# Nanobody replacements against Immunity protein 51

The target is Immunity protein 51 from Actinomycetes.

Target sequence: MAHSQILDIASEHSLTFYCGDLPADPAVVAAQHEPNGYFWEGVATFVAPEIADRLDLDSEAGMFSASGSKTDCQALQAVLEPLIGSSEAISGVITRANEAGFEFDD

Starting nanobody, numbered sequentially along the chain: QVQLQESGGGLVQAGGSLRLSCAASGSISSNNTMGWYRQAPGKEREFVAAITPVGIEAYADSVKGRFTISRDNAKNTVYLQMNSLKPEDTAVYYCAVLVDASTGDDYWGQGTQVTVSS

Structure prediction before any mutation:
């Protein structure tokens, strides 16, 4: 089940999802992070820096938002959806990020 | 400079399988996201699958469960195993290596045709 959507406004696309009731949230909280839009911007930047760098990340506490080309939005969606939907998957990413010294801005 | 060479396309009946390969040459590292995109005639190019440096395999919903991406870092090669093919999968498949925006544009192969007959 998809938790995110891609909105098409003129020639710009936005990947969005609401935060606060995701399957990943218990693992994010257990890792002592806030499962808000800023956390997920950090996830995107860590796991797919090339794609994240090309998108305009404009999230808020209650919503992740990234805008840009259709194919970049599609690719980031495909990267993030398995993480949003799985406590096990996001726990693995957080562990790798900690080992790499990556700091989330949540 | 990076050059990408796709192979493995062809004609297959619905329900069949194909394995695409994309070999990258030149100055590329295992730290780049590599992936597959496709474009059918008269349609926009769309994302199919990618594998990131941290090992996340990402799939478009339309191919999830049927396609598997994998990577051989020693050969700088990415593969797309396509099973349970449908006529809707008919397209030119392009390999891509994504680069940091400050470095320049992504690298793209010339494409390989996949045709799925009903």
């Amino acid at each position: 089940m998809a938790h995110s959507q891609i909105l098409d406004i003129a020639s710009e696309h936005s990947l969005t999802f609401y935060c606060g009731d995701l399957p990943a949230d218990p693992a994010v909280v257990a890792a002592q992070h806030e499962p808000n839009g800023y956390f997920w911007e950090g996830v995107a930047t860590f796991v797919a820096p090339e794609i994240a760098d090309r998108l305009d990340l404009d999230s808020e506490a209650g919503m992740f938002s990234a805008s840009g080309s259709k194919t970049d939005c599609q690719a980031l969606q495909a990267v993030l959806e398995p993480l949003i939907g799985s406590s096990e998957a996001i726990s693995g990413v957080i562990t790798r990020a900690n080992e790499a010294g990556f700091e989330f801005d949540d | 400079q990076v050059q990408l060479q796709e192979s493995g396309g062809g004609l297959v009946q619905a329900g069949g399988s194909l394995r695409l390969s994309c070999a990258a040459s030149g100055s590329i590292s295992s730290n780049n996201t590599m992936g597959w995109y496709r474009q059918a005639p008269g349609k926009e190019r769309e994302f199919v699958a990618a594998i990131t440096p941290v090992g996340i395999e990402a799939y478009a919903d339309s191919v999830k469960g049927r396609f598997t991406i994998s990577r051989d870092n020693a050969k700088n090669t990415v593969y797309l195993q396509m099973n349970s093919l449908k006529p809707e999968d008919t397209a030119v498949y392009y390999c891509a290596v994504l680069v940091d925006a400050s470095t320049g544009d992504d690298y793209w192969g010339q494409g390989t045709q996949v045709t799925v007959s009903s």

All complexes described here are computed models, and the binding outcomes are predictions drawn from them rather than measurements.

## G55A+S102G

Binder Gly55 in CDR2 has no steady target contact, and Ser102 in CDR3 only grazes target Asp53. For binding to the target, G55A+S102G is predicted to be neutral, so the starting design stays. Neither new residue engages the target, which probably explains the small effect.

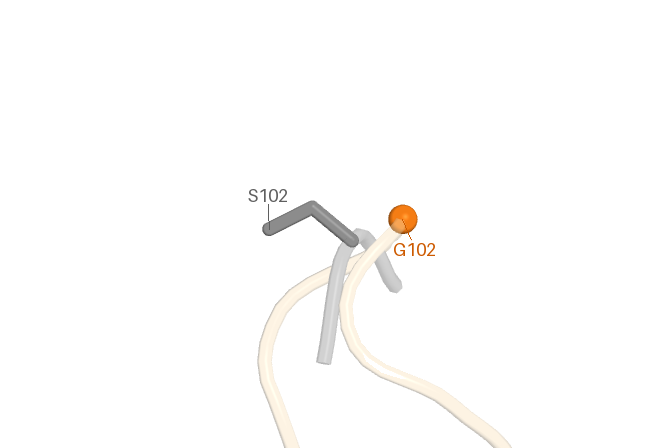
S102G, with the old side chain gray and the new one orange; target residues are blue in close-ups, but none is near enough here. Throughout, dashed lines are the polar contacts of just the one model drawn; the discussion ignores those that don't recur across predictions.

## I56L+A101R

Binder Ile56 rests on target Val47, Val79 and Leu83, and Ala101 makes a backbone hydrogen bond to target Asp53. Predicted binding moves upward, and both replacements are carried forward. Leu56 keeps target Val79 and Leu83, while Arg101 retains the hydrogen bond and also packs against Asp53. A positive side chain plausibly suits this acidic spot, although neither replacement is tested alone.

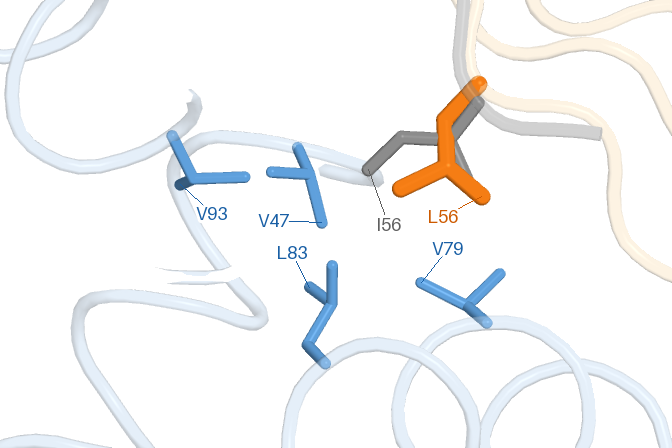
I56L beside target Val47, Val79, Leu83 and Val93.

## V54M+V99N

Binder Val54 packs against target Phe46 and Val47 and makes a backbone hydrogen bond to Arg96; binder Val99 makes one to target Arg54. In silico, this mutant's affinity falls far below that of the best design so far, and it is dropped. The nanobody docks differently, with Met54 off the target and Asn99 hydrogen-bonded to target Gln32. Losing the hydrophobic contact at binder position 54 may contribute.

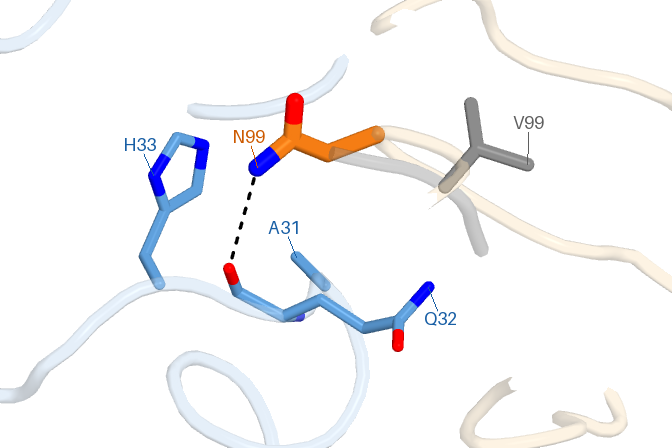
V99N near target Ala31, Gln32 and His33, with the old binder laid onto the new pose.

## N32K+V99L+D105P

Binder Asn32 in CDR1 brushes target Glu50, Val99 bonds through its backbone to target Arg54, and Asp105 has no steady contact. The combination is predicted to be strongly detrimental and is discarded. The new residues make marginal contact at most. Binder Thr33 and Leu98 lose contacts with target Glu50, and binder Asp106 loses its salt bridge to target Arg54. Proline restricts the backbone and may distort CDR3.

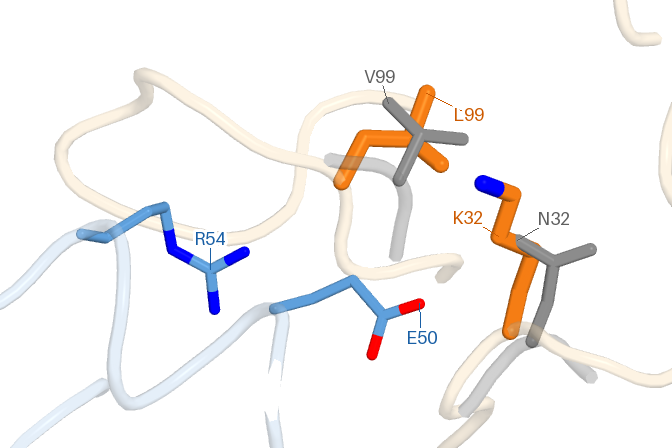
V99L and N32K beside target Glu50 and Arg54.

## T103E

Binder Thr103 in CDR3 makes no lasting contact with the target. The modeled direction of binding is upward, and T103E joins the best design so far. Glu103 makes no lasting contact either, so the contacts do not explain the gain.

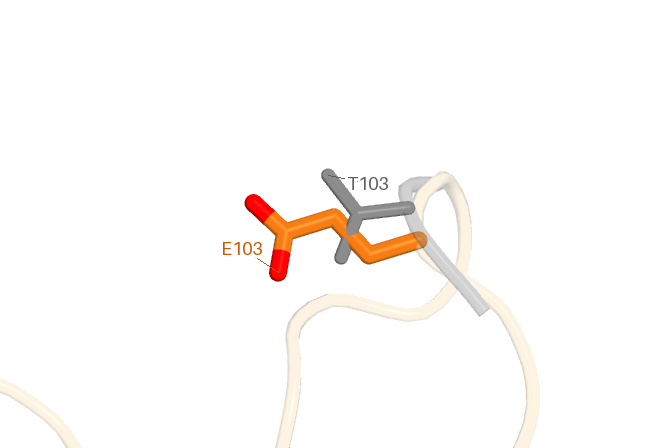
T103E, with no target residue close enough to draw.

## V99L

Binder Val99 holds target Arg54 through a backbone hydrogen bond. The mutant's computed affinity is on par with the best design so far, and valine stays. Leu99 only skims target Glu50 and Arg54. This tolerance suggests that the earlier loss with N32K+V99L+D105P involves the other replacements.

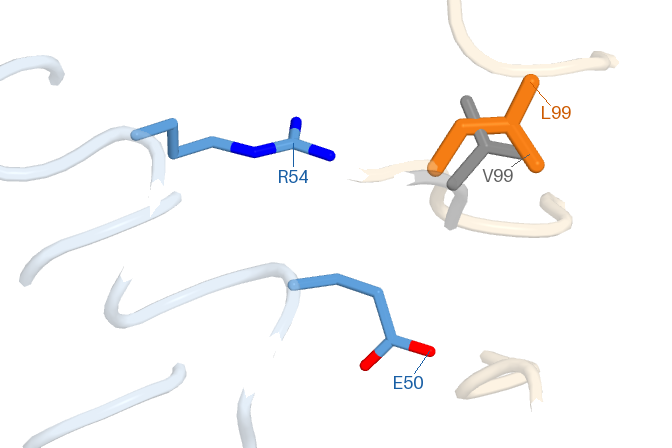
V99L beside target Glu50 and Arg54.

## G55D+V99L+D100T

Binder Gly55 now grazes target Arg96, Val99 bonds to target Arg54, and Asp100 lies at the edge of target Glu50 and Asp53. For binding, the set is predicted to be beneficial, and all three replacements are kept. Thr100 packs against both target acids, Leu99 keeps the backbone bond, and Asp55 has no steady contact. Binder Asn32 gains a hydrogen bond to target Glu50. Relief of charge repulsion at position 100 is a likely reason, though it is not isolated.

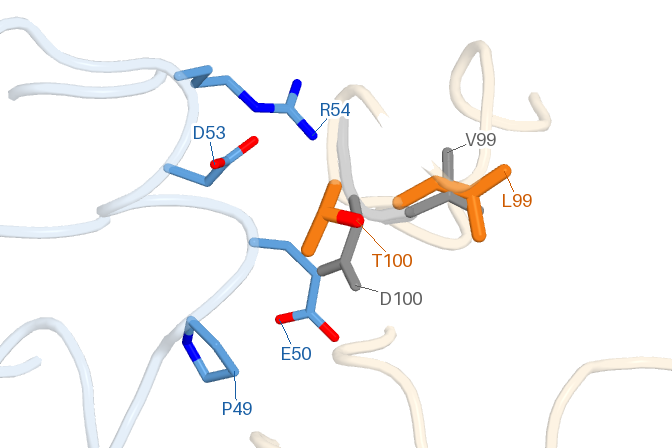
D100T and V99L near target Pro49, Glu50, Asp53 and Arg54.

## L99K

Binder Leu99 contacts target Arg54 through its backbone. Predicted binding shows no clear movement, and leucine is retained. Lys99 makes only glancing contact with target Glu50 and Arg54, so its charge apparently finds no useful partner.

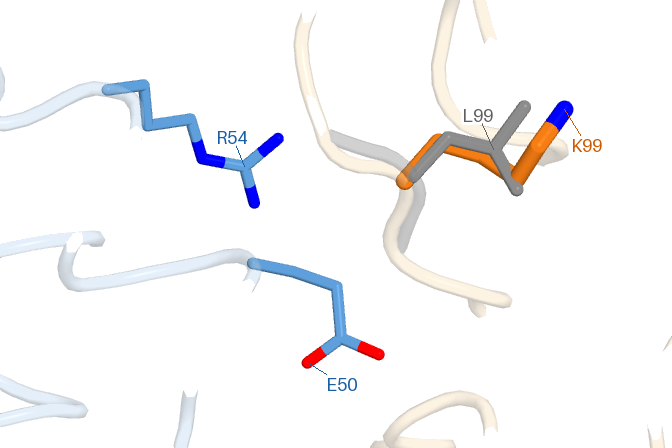
L99K beside target Glu50 and Arg54.

## V54L

Binder Val54 sits against target Phe46 and Val47, with a backbone bond to Arg96. In silico, the mutant's affinity matches the best design so far, which is unchanged. Leu54 keeps these contacts and adds packing on target Arg96. However, binder Thr52, Pro53 and Leu56 lose contacts with target Val47, Pro49 and Val79, respectively, which may offset the addition.

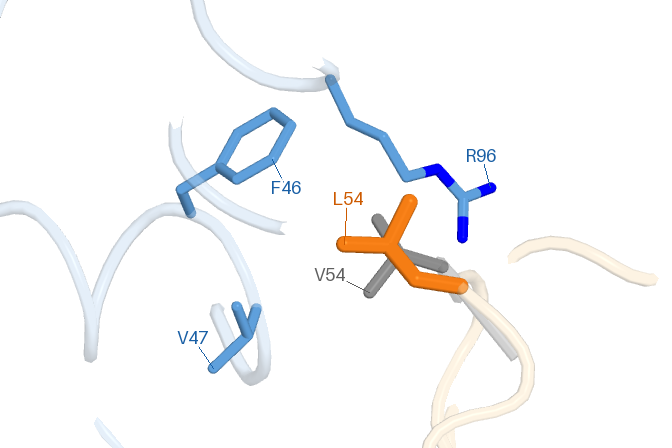
V54L beside target Phe46, Val47 and Arg96.

## T52N+A58S+T100R

Binder Thr52 packs on target Val47 and hydrogen-bonds to its backbone. Binder Ala58 lies against target Ala78 and Val79, and Thr100 against target Glu50 and Asp53. These replacements are predicted to be strongly detrimental and are not kept. Asn52 preserves the threonine's contacts, but Ser58 loses target Ala78 and Arg100 loses target Asp53. Binder Asn32 also releases target Glu50, and framework Phe47 releases target Gln74. Polarity at 58 or bulk at 100 may unsettle the fit.

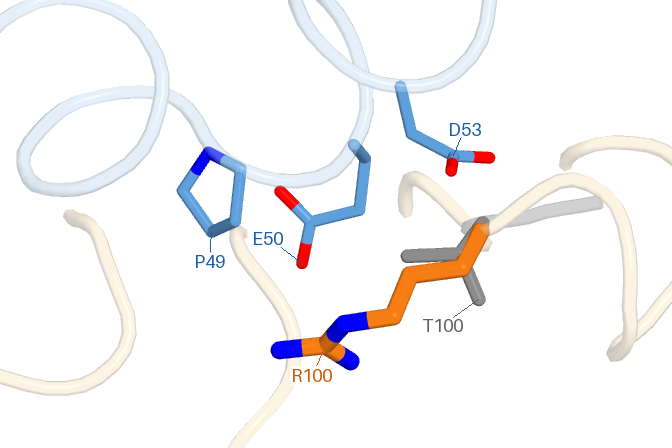
T100R near target Pro49, Glu50 and Asp53.

## T52A+R101K

Binder Thr52 bonds to and packs on target Val47. In the current model, binder Arg101 holds target Asp53 by hydrogen bonds, packing and a salt bridge. Predicted binding turns sharply downward, and the pair is set aside. Ala52 lacks the hydroxyl and scarcely reaches target Val47, while Lys101 keeps the other contacts but not the salt bridge. Binder Glu44, Pro53 and Val54 also lose contacts with target Lys70, Pro49 and Phe46. Either replacement could be responsible.

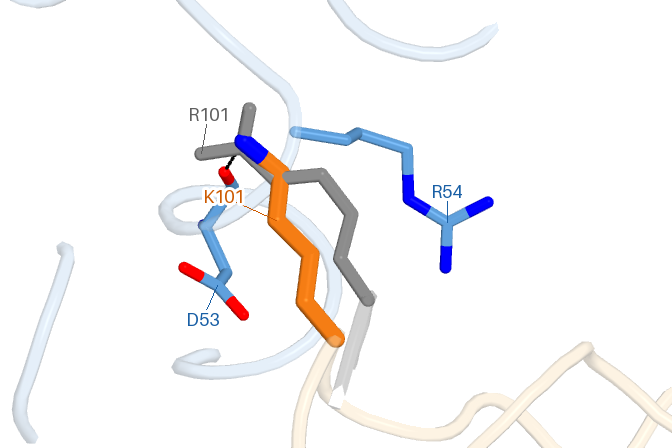
R101K beside target Asp53 and Arg54.

## T52V+T100Y+D106E

Binder Thr52 contacts target Val47, Thr100 packs on target Glu50 and Asp53, and Asp106 forms a salt bridge with target Arg54. The mutant's computed affinity declines steeply relative to the best design so far, and it is dropped. Val52 cannot make the side-chain hydrogen bond, Tyr100 moves to target Phe46 and Phe102, and Glu106 has no steady partner. The interface appears to rearrange, possibly because tyrosine is too large for the threonine's site.

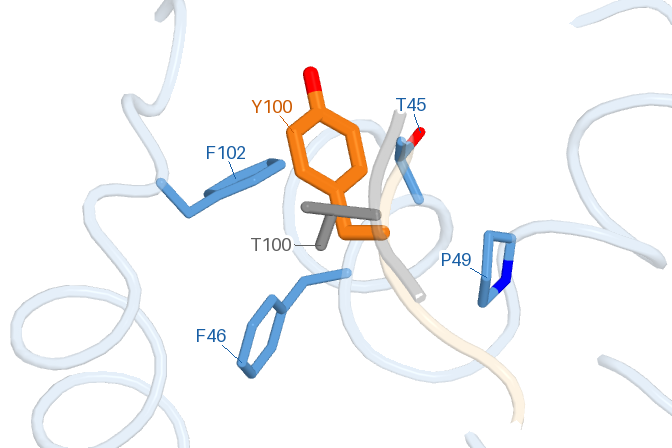
T100Y near target Thr45, Phe46, Pro49 and Phe102, with the old binder laid onto the new pose.

## L99Y

Binder Leu99 makes its backbone hydrogen bond to target Arg54. For binding, L99Y is predicted to be neutral and is not adopted. Tyr99 makes the same bond, consistent with a position where the side chain contributes little.

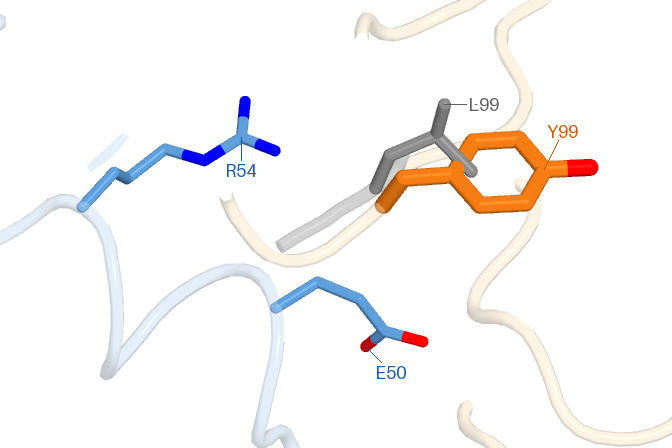
L99Y beside target Glu50 and Arg54.

## N31T+N32K+P53V

Binder Asn31 brushes target Glu50, Asn32 hydrogen-bonds to it, and Pro53 packs on target Pro49. Modeled binding stays level, and the best design so far stands. Thr31 has no steady contact and Lys32 only grazes target Glu50, while Val53 still covers target Pro49. The Asn32 bond thus seems dispensable. Tolerance of N32K here also points toward D105P in the earlier N32K+V99L+D105P loss, without proving it.

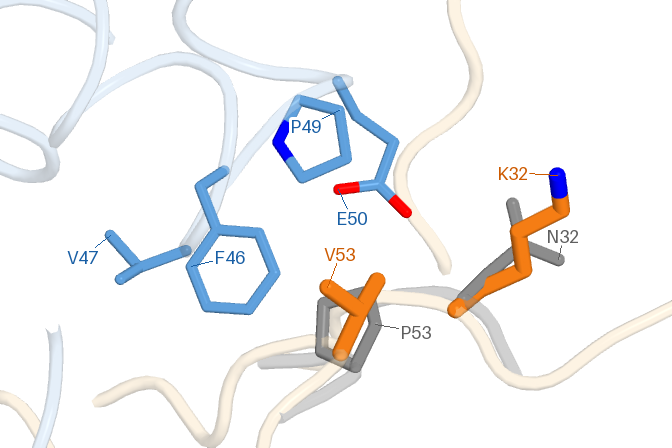
P53V and N32K near target Phe46, Val47, Pro49 and Glu50.

## Y59L

Binder Tyr59 in CDR2 makes slight contact with target Ala78. In silico, the mutant's affinity is comparable to the best design so far, and tyrosine stays. Leu59 is equally peripheral, so the aromatic ring probably adds little to this interface.

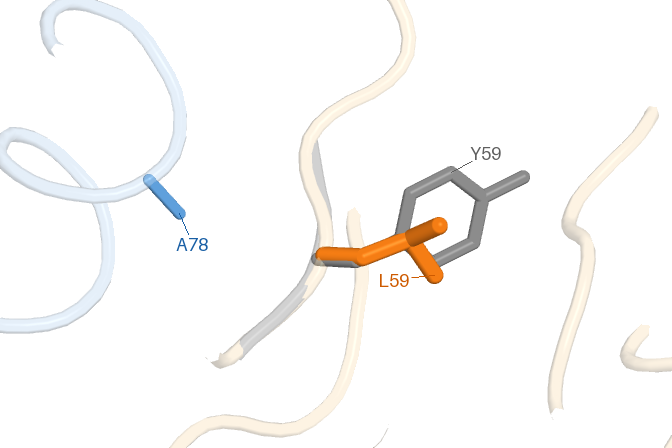
Y59L beside target Ala78.

## P53D+L99S+D106E

Binder Pro53 rests on target Pro49, while Leu99 and Asp106 engage target Arg54 by a backbone bond and a salt bridge. The combination is predicted to be strongly detrimental and is discarded. The model finds no reliable placement, so new contacts cannot be assigned. A charge at the nonpolar contact with target Pro49 may be unfavorable, as may a longer acid at binder position 106.

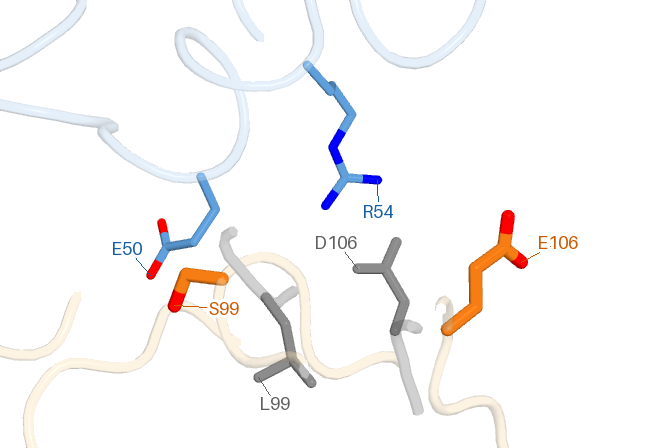
L99S and D106E near target Glu50 and Arg54, with the mutant laid onto the earlier design's pose.

## V54T+Y59G+T100S

Binder Val54 contacts target Phe46, Val47 and Arg96, Tyr59 skims target Ala78, and Thr100 packs on target Glu50 and Asp53. Predicted binding moves far downward, and none of the replacements is kept. Thr54 leaves the target, Gly59 remains peripheral, and Ser100 retains only target Asp53. Binder Arg101 gains bonds to target Leu55 and Asp56, but binder Asn32, Glu44 and Pro53 lose their partners. A hydroxyl at the hydrophobic position 54 is one plausible cause.

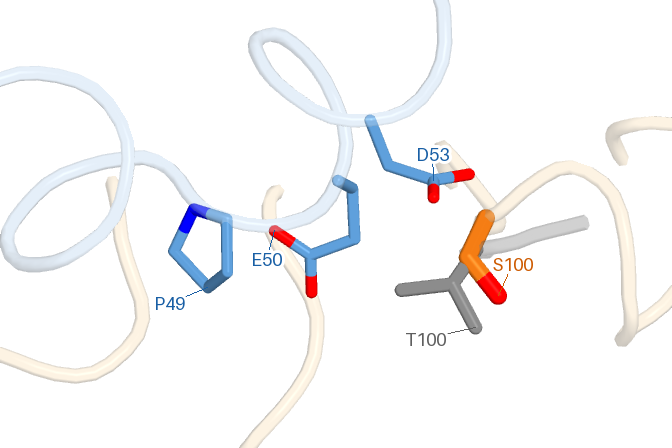
T100S near target Pro49, Glu50 and Asp53.

## Overall best design

The best design carries G55D+I56L+V99L+D100T+A101R+T103E. It is predicted to bind far better than the starting nanobody, with a confidently modeled interface.

Final sequence: QVQLQESGGGLVQAGGSLRLSCAASGSISSNNTMGWYRQAPGKEREFVAAITPVDLEAYADSVKGRFTISRDNAKNTVYLQMNSLKPEDTAVYYCAVLLTRSEGDDYWGQGTQVTVSS

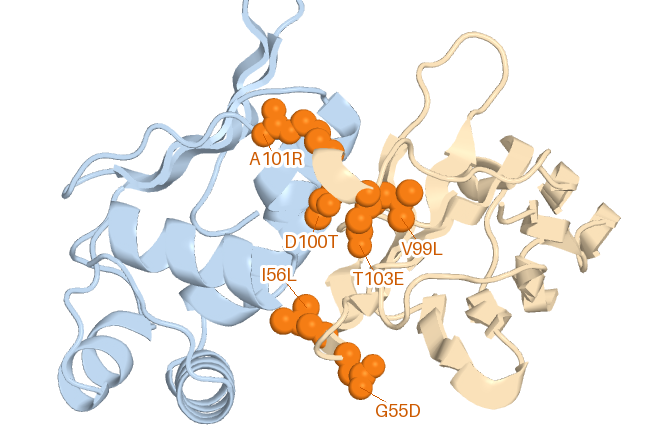
The final complex, with the target pale blue, the binder pale orange and side chains that differ from the start as orange spheres.

## What the predictions favor

On the target's largely helical site, the predictions favor compact hydrophobic residues in CDR2. Binder valine or leucine at 54 covers target Phe46 and Val47, Leu56 meets target Val47, Val79 and Leu83, and Ala58 fits against target Ala78 and Val79. Proline or valine at binder position 53 suits target Pro49, and Thr52 bonds to the backbone of target Val47. In the framework, binder Tyr37 and Phe47 pack along the target helix from Thr71 to Ala78, and Glu44 pairs with target Lys70.

Around target Glu50 and Asp53, the favored binder has Thr33 for hydrogen bonding, Leu98 for packing, a small uncharged threonine at 100 and arginine at 101. Binder Asp106 complements target Arg54. Position 99 accepts valine, leucine, lysine or tyrosine, and Glu103 helps for reasons the contacts do not reveal.

The predictions disfavor polar replacements in the hydrophobic CDR2 contacts, methionine at 54, replacement of Thr52 or Asp106, lysine at 101, proline at 105, and acidic or bulky residues at 100. Serine at 100 also appears in a poorly scoring mutant. These cautions all come from combined replacements, so each is an inference about the individual position.